Side-chain requirements of a minibinder against a DUF4303 domain-containing protein

The surface covered by the binder, on a bacterial DUF4303 domain-containing protein, was largely helical, with exposed leucines set among charged and polar side chains. The binder, a 70-residue miniprotein, lay against it with its first and third helices. All structures and binding outcomes described here were computed rather than measured.

Target sequence: MSDFPSVDFFRVLQRRMNDNSDKFRALGFTDSRAVFAVRADDELEDDRYFGAVFEVYDCTEICELEASEVEAYDPDWILEADCADWREMIANIRAEGAADSDHTLNRLSLLGHPFRIHGVDQTRVDVFHRQQLSYQEFFDQAAEG

Starting binder sequence: GLSEIEQLALKIQELNSDLNQLIQAVPSPDYEKMKDELIKEFKKVYPEVVATGNKRLIMNAEFLYEVLTQ

Here is the predicted structure of the unmutated complex.
């Protein structure tokens, strides 16, 4: 698995999702454009942004974006945290085989927690919550053994 | 049609959306009413989710319960 953060890391998750359609089918449809924002901290010199498109049971696009390109990408939702917090979440998934109850996306994005889920329109941001099981499974693909 | 697991996954994810709406309602005169209705809907779904043995569905349901009862 490529080191996080990188476009190659997300392209591995994309490939694994697309190769595991039965697992994702059981969780329902996805239909959204997302940005994963990795904020610079002691572990990362510059903010990194990764665009993703989810259609039905597949991730159909992964790309890396400059900060100036995020608005034009027009994401439905942006999932944002410091690099160290992203790495802790991914390390937990790798160690446990899937996120444990302290490291799920829904837990980590509660108010006052390290992740923030946001966007320009709350109806579009709500897609993250309506399709949350699929986005959790997408990141749980980091554990594949 | 959708399998039982798929139907329950859709229902639990609707509750995720309802929870997000409840969190956004604080502070609101409607907060307690929305919370009571969400707990009522959750109680209809929870036993069926547990019966599936599906870890992801169960974990999401336990998250909902914990946030709703804090």
């Amino acid at each position: 698995m490529s080191d996080f953060p990188s476009v190659d890391f997300f392209r591995v998750l994309q490939r694994r999702m697309n190769d595991n359609s039965d697992k994702f089918r059981a969780l329902g449809f996805t239909d959204s454009r997302a940005v994963f924002a990795v904020r610079a901290d002691d572990e990362l010199e510059d903010d990194r942004y990764f665009g993703a498109v989810f259609e039905v049971y597949d991730c159909t696009e992964i790309c890396e974006l400059e900060a100036s390109e995020v608005e034009a990408y027009d994401p439905d939702w942006i999932l944002e945290a410091d690099c160290a917090d992203w790495r802790e979440m991914i390390a937990n998934i790798r160690a446990e085989g899937a996120a444990d109850s302290d490291h799920t996306l829904n837990r980590l994005s509660l108010l006052g927690h390290p992740f923030r889920i946001h966007g320009v329109d709350q109806t579009r941001v709500d897609v993250f919550h309506r399709q949350q099981l699929s986005y959790q499974e997408f990141f749980d693909q980091a554990a594949e053994g | 049609g959708l399998s039982e697991i798929e139907q329950l996954a859709l229902k639990i994810q609707e509750l995720n959306s309802d929870l997000n709406q409840l969190i956004q309602a604080v502070p609101s005169p409607d907060y307690e009413k929305m919370k009571d209705e969400l707990i009522k809907e959750f109680k209809k779904v929870y036993p069926e989710v547990v019966a599936t043995g599906n870890k992801r569905l169960i974990m999401n349901a336990e998250f909902l319960y914990e946030v709703l009862t804090q």

Each candidate was made by substitution in the best design so far, initially the starting binder, and was compared with that design.

The first candidate combined L10A, S17T and N20G in the first helix. Binder Leu10 had no steady target contact, Ser17 hydrogen-bonded to target Asp126 and lay against Arg130, and Asn20 hydrogen-bonded to target His129. The computed outcome was strongly negative for binding. Thr17 bonded to the target's Arg130 backbone instead, Gly20 only grazed His129, and Ala10 remained out of contact. Lost side-chain bonds and a helix loosened by glycine may both have contributed.

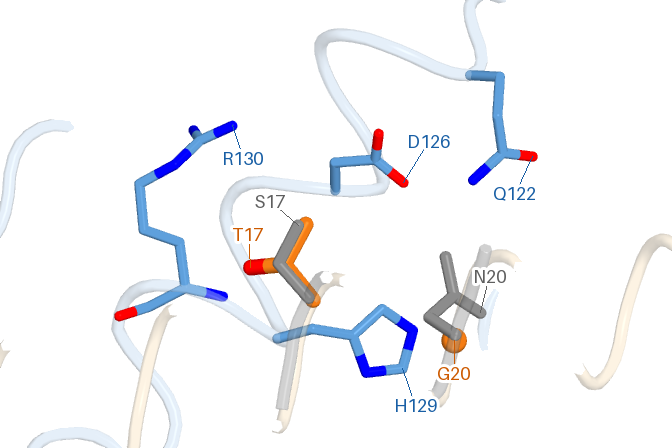
S17T and N20G near target Asp126, His129 and Arg130, with old side chains in gray, new ones in orange and target residues in blue. Dashes in these pictures mark polar contacts in a single prediction; the text follows the consensus of the predictions, so the two can differ.

The next combined A9M, I23Q and M59K. Binder Ala9 rested on target Leu27, while Ile23 brushed target Leu110 and Met59 the stretch from Ala99 to Thr104. With these in place, predicted binding was weaker. Met9 reached target Ala26, Leu27 and Leu133, Lys59 bonded to the Ala99 backbone, and Gln23 stayed peripheral. However, binder Glu6 left target Ala26 and binder Gln13 lost its bond to the Leu27 backbone, suggesting that the first helix sat less well.

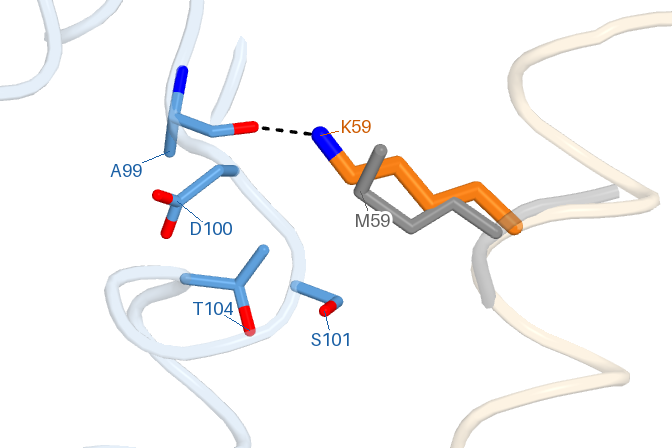
M59K beside target Ala99, Asp100, Ser101 and Thor104.

F63D replaced a third-helix phenylalanine that lay across target Asn106, Arg107 and Leu110. The change was predicted to hurt binding severely, and no reliable complex emerged. In this arrangement, the ring probably supplied nonpolar cover that a small carboxylate could not.

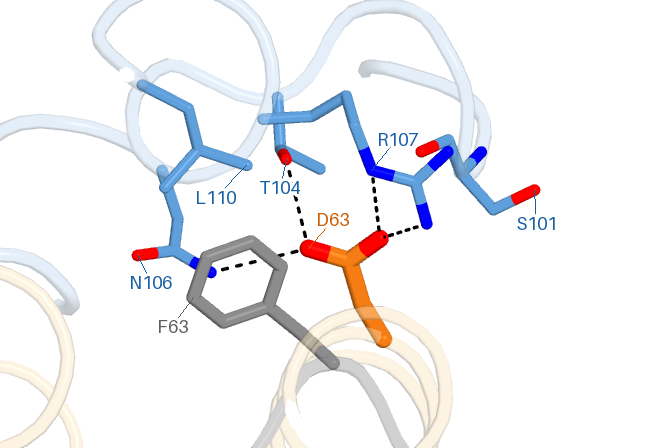
F63D near target Asn106, Arg107 and Leu110.

S17R exchanged the serine that bonded to target Asp126 and touched Arg130. When it was applied, the modelled association weakened. Arg17 formed a salt bridge with target Asp126 but also brought its charge close to Arg130, and that repulsion may have outweighed the gain.

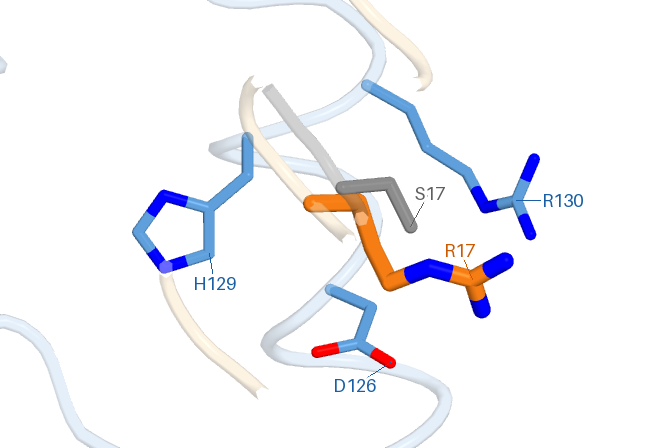
S17R among target Asp126, His129 and Arg130.

R56E reversed the charge of a third-helix arginine that lay along target Leu27, Leu133 and Gln136 and formed salt bridges with Glu137 and Asp140. It was predicted to leave a far poorer binder, with no dependable placement on the target. A carboxylate facing these acids would presumably be repelled.

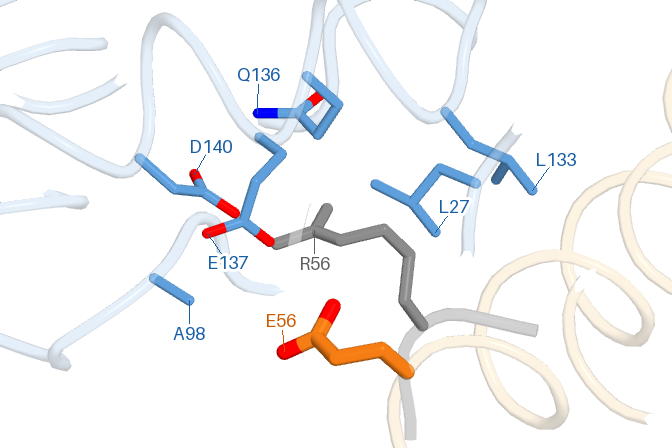
R56E, laid onto the earlier design's pose, near target Leu133, Gln136, Glu137 and Asp140.

Another candidate joined E6I, R56Y and M59L, altering the glutamate that touched target Ala26, the same bridging arginine and the peripheral methionine. Checked in silico, it looked like a major downgrade, and its position on the target was uncertain. Tyrosine could not replace the arginine's salt bridges, although the other substitutions may have shared the cost.

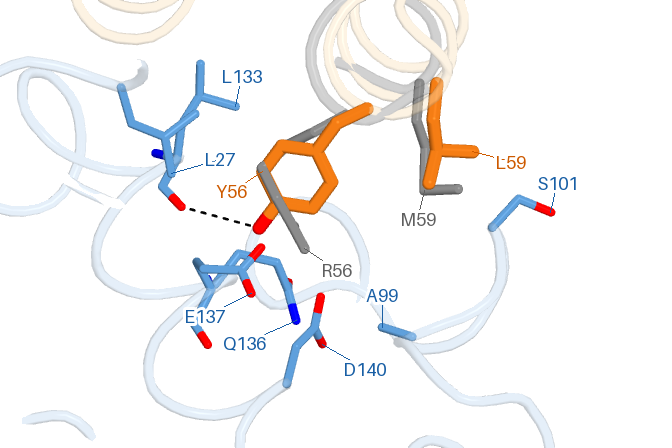
R56Y and M59L near target Ala99, Ser101, Leu133, Glu137 and Asp140.

N60D gave a charge to the binder asparagine resting on target Leu133. The computed effect on binding was sharply negative. Asp60 still touched that leucine, so the contacts did not explain the loss. One possibility was the cost of stripping water from a carboxylate beside a nonpolar group.

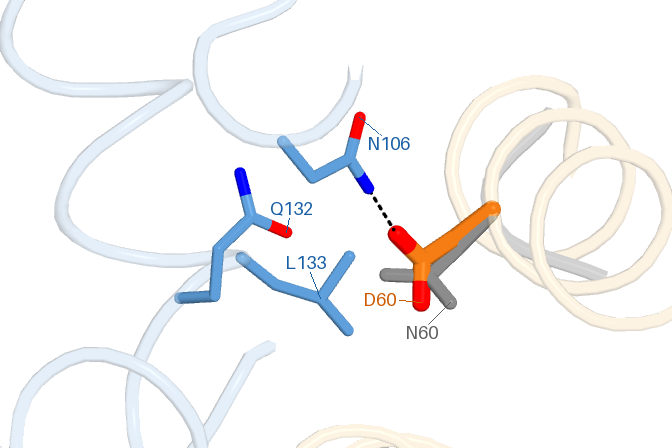
N60D near target Asn106, Gln132 and Leu133.

Q24K replaced a first-helix glutamine that hydrogen-bonded to target Gln122. With lysine in place, predicted binding was stronger, and this became the best design so far. Lys24 kept the bond and added a salt bridge to target Asp126. Binder Asn16 gained bonds to target Asn106 and the His129 backbone, and binder Gln21 to Asp126, while some packing on Leu27 and His129 was lost. Unlike Arg17, Lys24 reached the aspartate without a close approach to target Arg130, which may explain the difference.

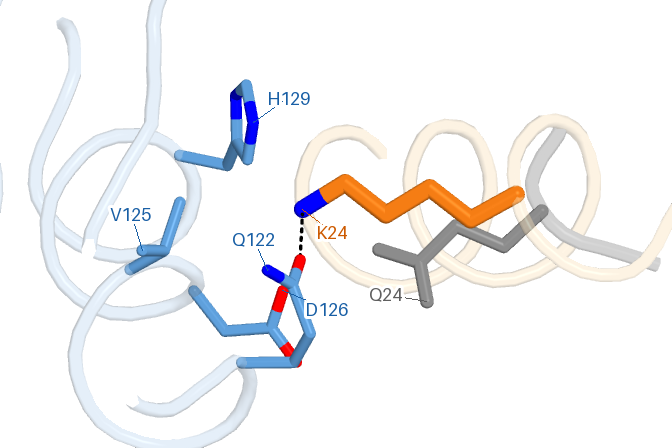
Q24K near target Gln122, Val125, Asp126 and His129.

I5V shortened a binder isoleucine that had no steady contact with the target. The change hurt predicted binding. Val5 made no steady contact either, but the new bonds from binder Asn16 and Gln21 disappeared as some earlier packing returned. The effect appeared indirect, and its cause was unclear.

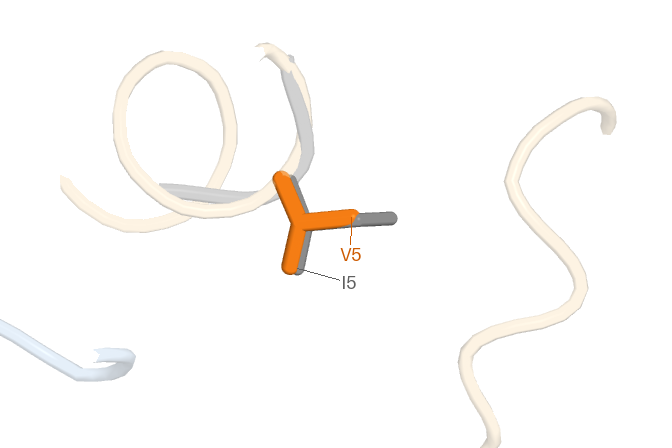
I5V, with no target residue close enough to be drawn.

A9G, I12K and F63D were then combined. At this stage binder Ala9 only skimmed target Ala26, Leu27 and Leu133, Ile12 had no steady contact, and Phe63 covered target Asn106, Arg107 and Leu110. The modelled association strengthened, and all three were carried forward with Q24K. The binder shifted on the target: Lys12 bonded to the target's Ala26 backbone, Asp63 paired with target Arg107, and Glu6 with target Arg25. Gly9 lay lightly against target Arg25 to Gly28, while Gln13 gave up its bond to the target's Leu27 backbone. Since F63D alone had been strongly unfavorable in the starting design, the aspartate probably suited only the altered context, and no single substitution could be credited.

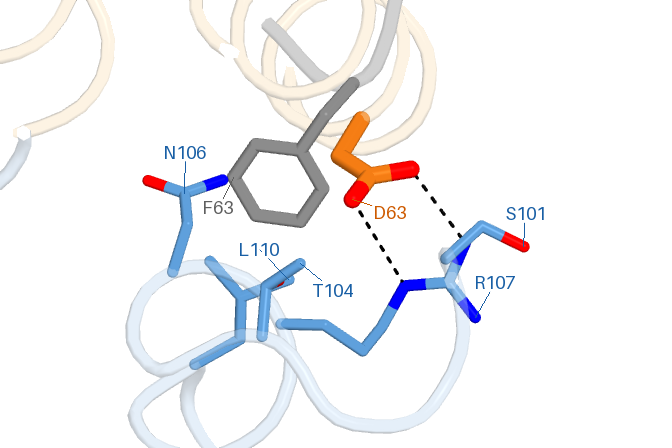
F63D in the combined candidate, near target Asn106, Arg107 and Leu110.

N16Q lengthened a first-helix amide that now bonded to the target's His129 backbone. It was predicted to yield a better binder and was retained. Gln16 hydrogen-bonded to target Asn106 and lay against Gln132, and binder Leu64 also came to rest on Asn106. The extra methylene probably gave the reach needed in the shifted arrangement.

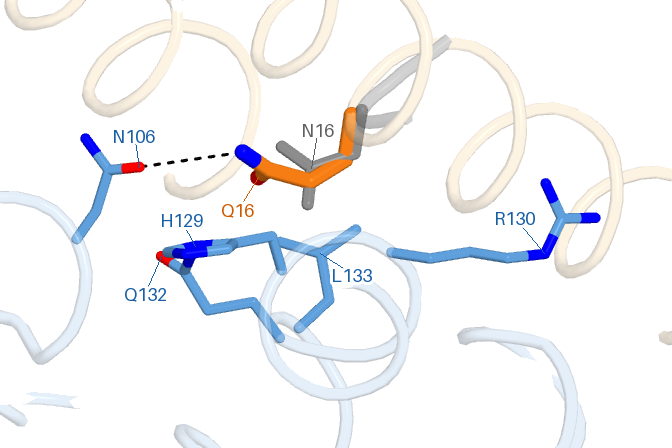
N16Q near target Asn106, His129 and Gln132.

The following candidate carried L10V, N60K and L64K. Binder Leu10 now sat on target Gly28 and Phe29, while Asn60 and Leu64 both touched target Asn106, the former also through a backbone hydrogen bond. In silico it looked like a large downgrade, without a trustworthy bound structure. Reduced nonpolar contact and new positive charges near target Arg107 were both plausible causes.

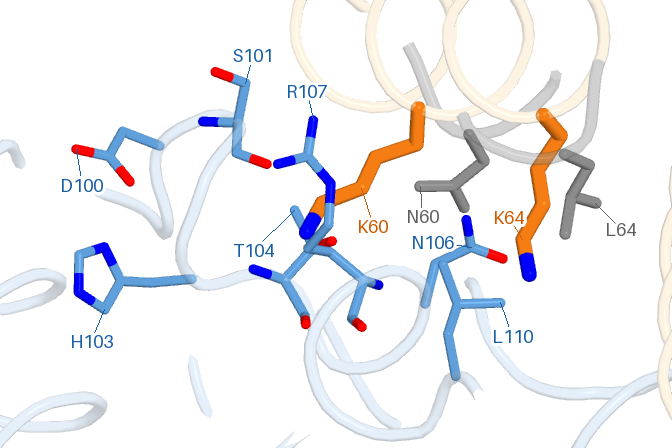
N60K and L64K, laid onto the earlier design's pose, near target Thr104, Asn106, Arg107 and Leu110.

R56A, L57R and L64E came next. Binder Arg56 now bonded to the target's Ala99 backbone, lay along Thr104, Leu133 and Gln136, and paired with Asp140. Binder Leu57 and Leu64 covered target Leu133 and Asn106, respectively. The computed result was heavily negative for binding, and no convincing complex formed. Removing the arginine while charging both leucine positions probably dismantled much of the third helix's hold.

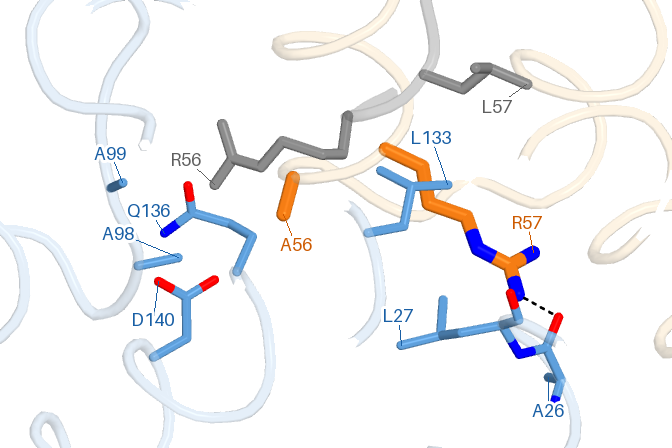
R56A and L57R near target Leu27, Ala99, Leu133, Gln136 and Asp140.

K12A truncated the lysine that bonded to the target's Ala26 backbone. With alanine there, predicted binding was much weaker and the binder could not be placed reliably. Alanine has no side-chain donor, so this single substitution suggested that the lysine's bond helped hold the shifted arrangement.

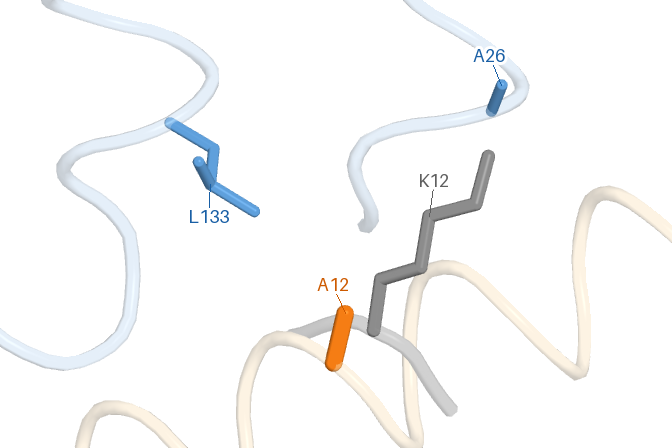
K12A near target Ala26 and Leu133.

Q13E altered a first-helix glutamine that lay against target Gly28 and Arg130 and bonded to the Phe29 backbone. The change greatly hurt predicted binding, leaving the bound geometry in doubt. Glutamate has nearly the same shape but is charged and lacks the amide donor, which probably suited this backbone-lined site poorly despite the nearby arginine.

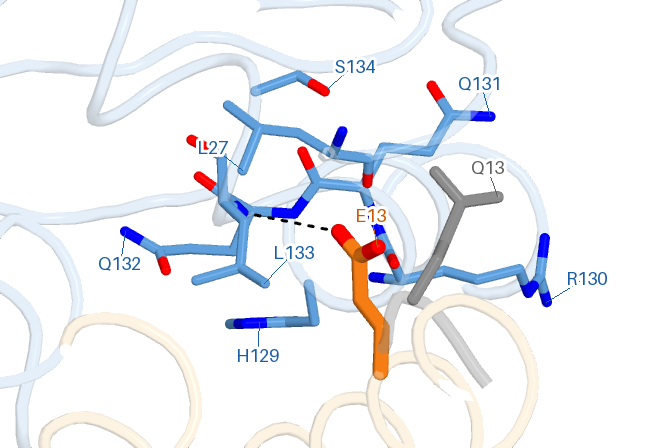
Q13E near target Leu27, Arg130, Gln131, Gln132 and Leu133.

A further candidate combined E6Q, Q13N and L57D. Binder Glu6 paired with target Arg25 and touched Tyr57, Gln13 bonded to the target's Phe29 backbone, and Leu57 covered target Leu133. When these were applied, the modelled association weakened drastically and no credible placement remained. A lost charge, a shorter amide and a carboxylate against leucine could each have been responsible.

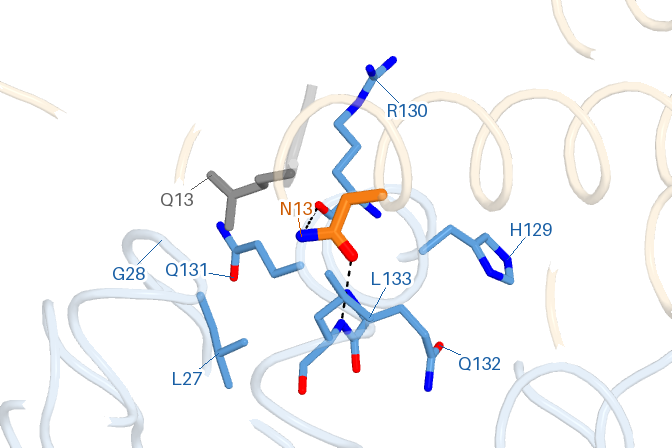
Q13N near target Leu27, Gly28, Arg130 and Leu133.

E6Q was also tested alone, neutralizing the glutamate that met target Arg25 and Tyr57. It was predicted to leave a much poorer binder, again without a well-defined complex. Because glutamine preserves the side chain's length, the salt bridge appeared to be what mattered. This loss could by itself have accounted for the preceding result.

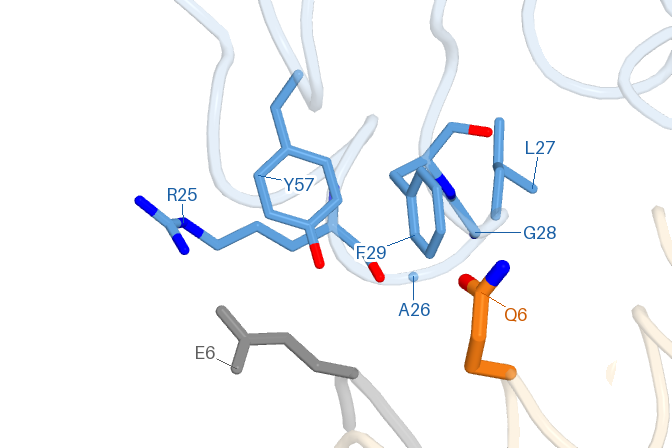
E6Q, laid onto the earlier design's pose, near target Arg25, Phe29 and Tyr57.

N54R, R56N and D63A were introduced together. Binder Asn54, in a loop, just brushed target Leu27, while Arg56 and Asp63 formed salt bridges with target Asp140 and Arg107, respectively. Checked in silico, the candidate looked like a steep downgrade, with no secure binding mode. Both bridging side chains were gone, and the arginine in the loop apparently did not compensate.

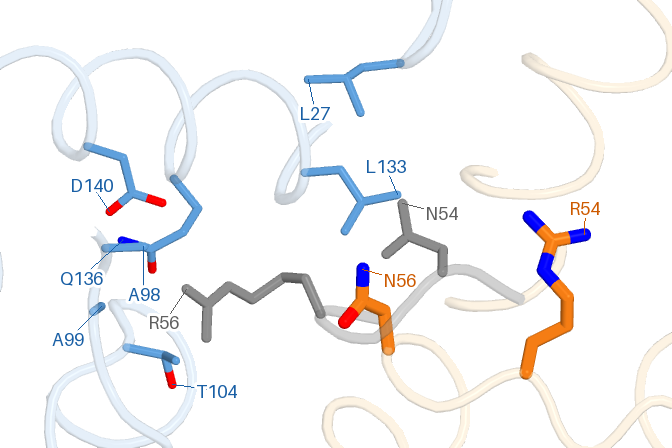
N54R and R56N near target Leu27, Ala99, Leu133, Gln136 and Asp140.

The best design overall therefore carried A9G, I12K, N16Q, Q24K and F63D. Its interface was modelled with confidence, and its predicted binding was far better than that of the starting design.

Final binder sequence: GLSEIEQLGLKKQELQSDLNQLIKAVPSPDYEKMKDELIKEFKKVYPEVVATGNKRLIMNAEDLYEVLTQ

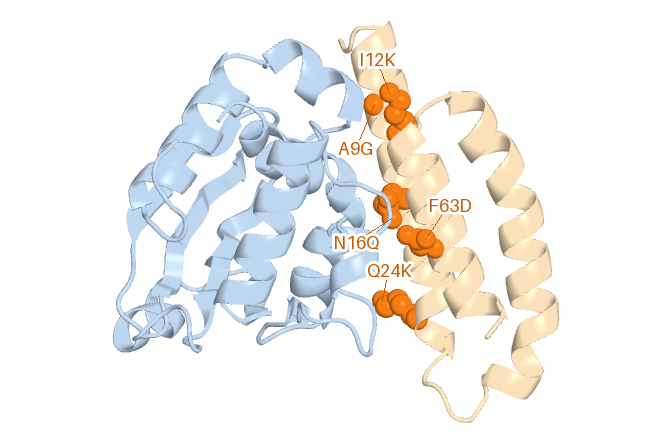
The final complex, with the target in pale blue, the binder in pale orange and side chains that differ from the start as orange spheres.

For this target, the predictions favored a binder that met scattered charges with their opposites. On the first helix, single substitutions supported an acid at position 6 for target Arg25, a long donor such as lysine at 12 for the Ala26 backbone, neutral glutamines at 13 and 16 for the Phe29 backbone and Asn106, and lysine at 24 for Asp126. On the third helix, they favored arginine at 56, facing target Asp140, and neutral asparagine at 60. Position 63 depended on context, with phenylalanine preferred in the starting arrangement and aspartate pairing with target Arg107 in the shifted one. Binder leucines 10, 57 and 64 supplied packing, although they were varied only in combinations.

The predictions disfavored acids at binder positions 13, 56 and 60, arginine at 17 beside target Arg130, and removal of the charge at 6 or the long side chain at 12. Even trimming binder Ile5, which at the time made no steady contact and finally rested on target Ala26, carried a predicted cost.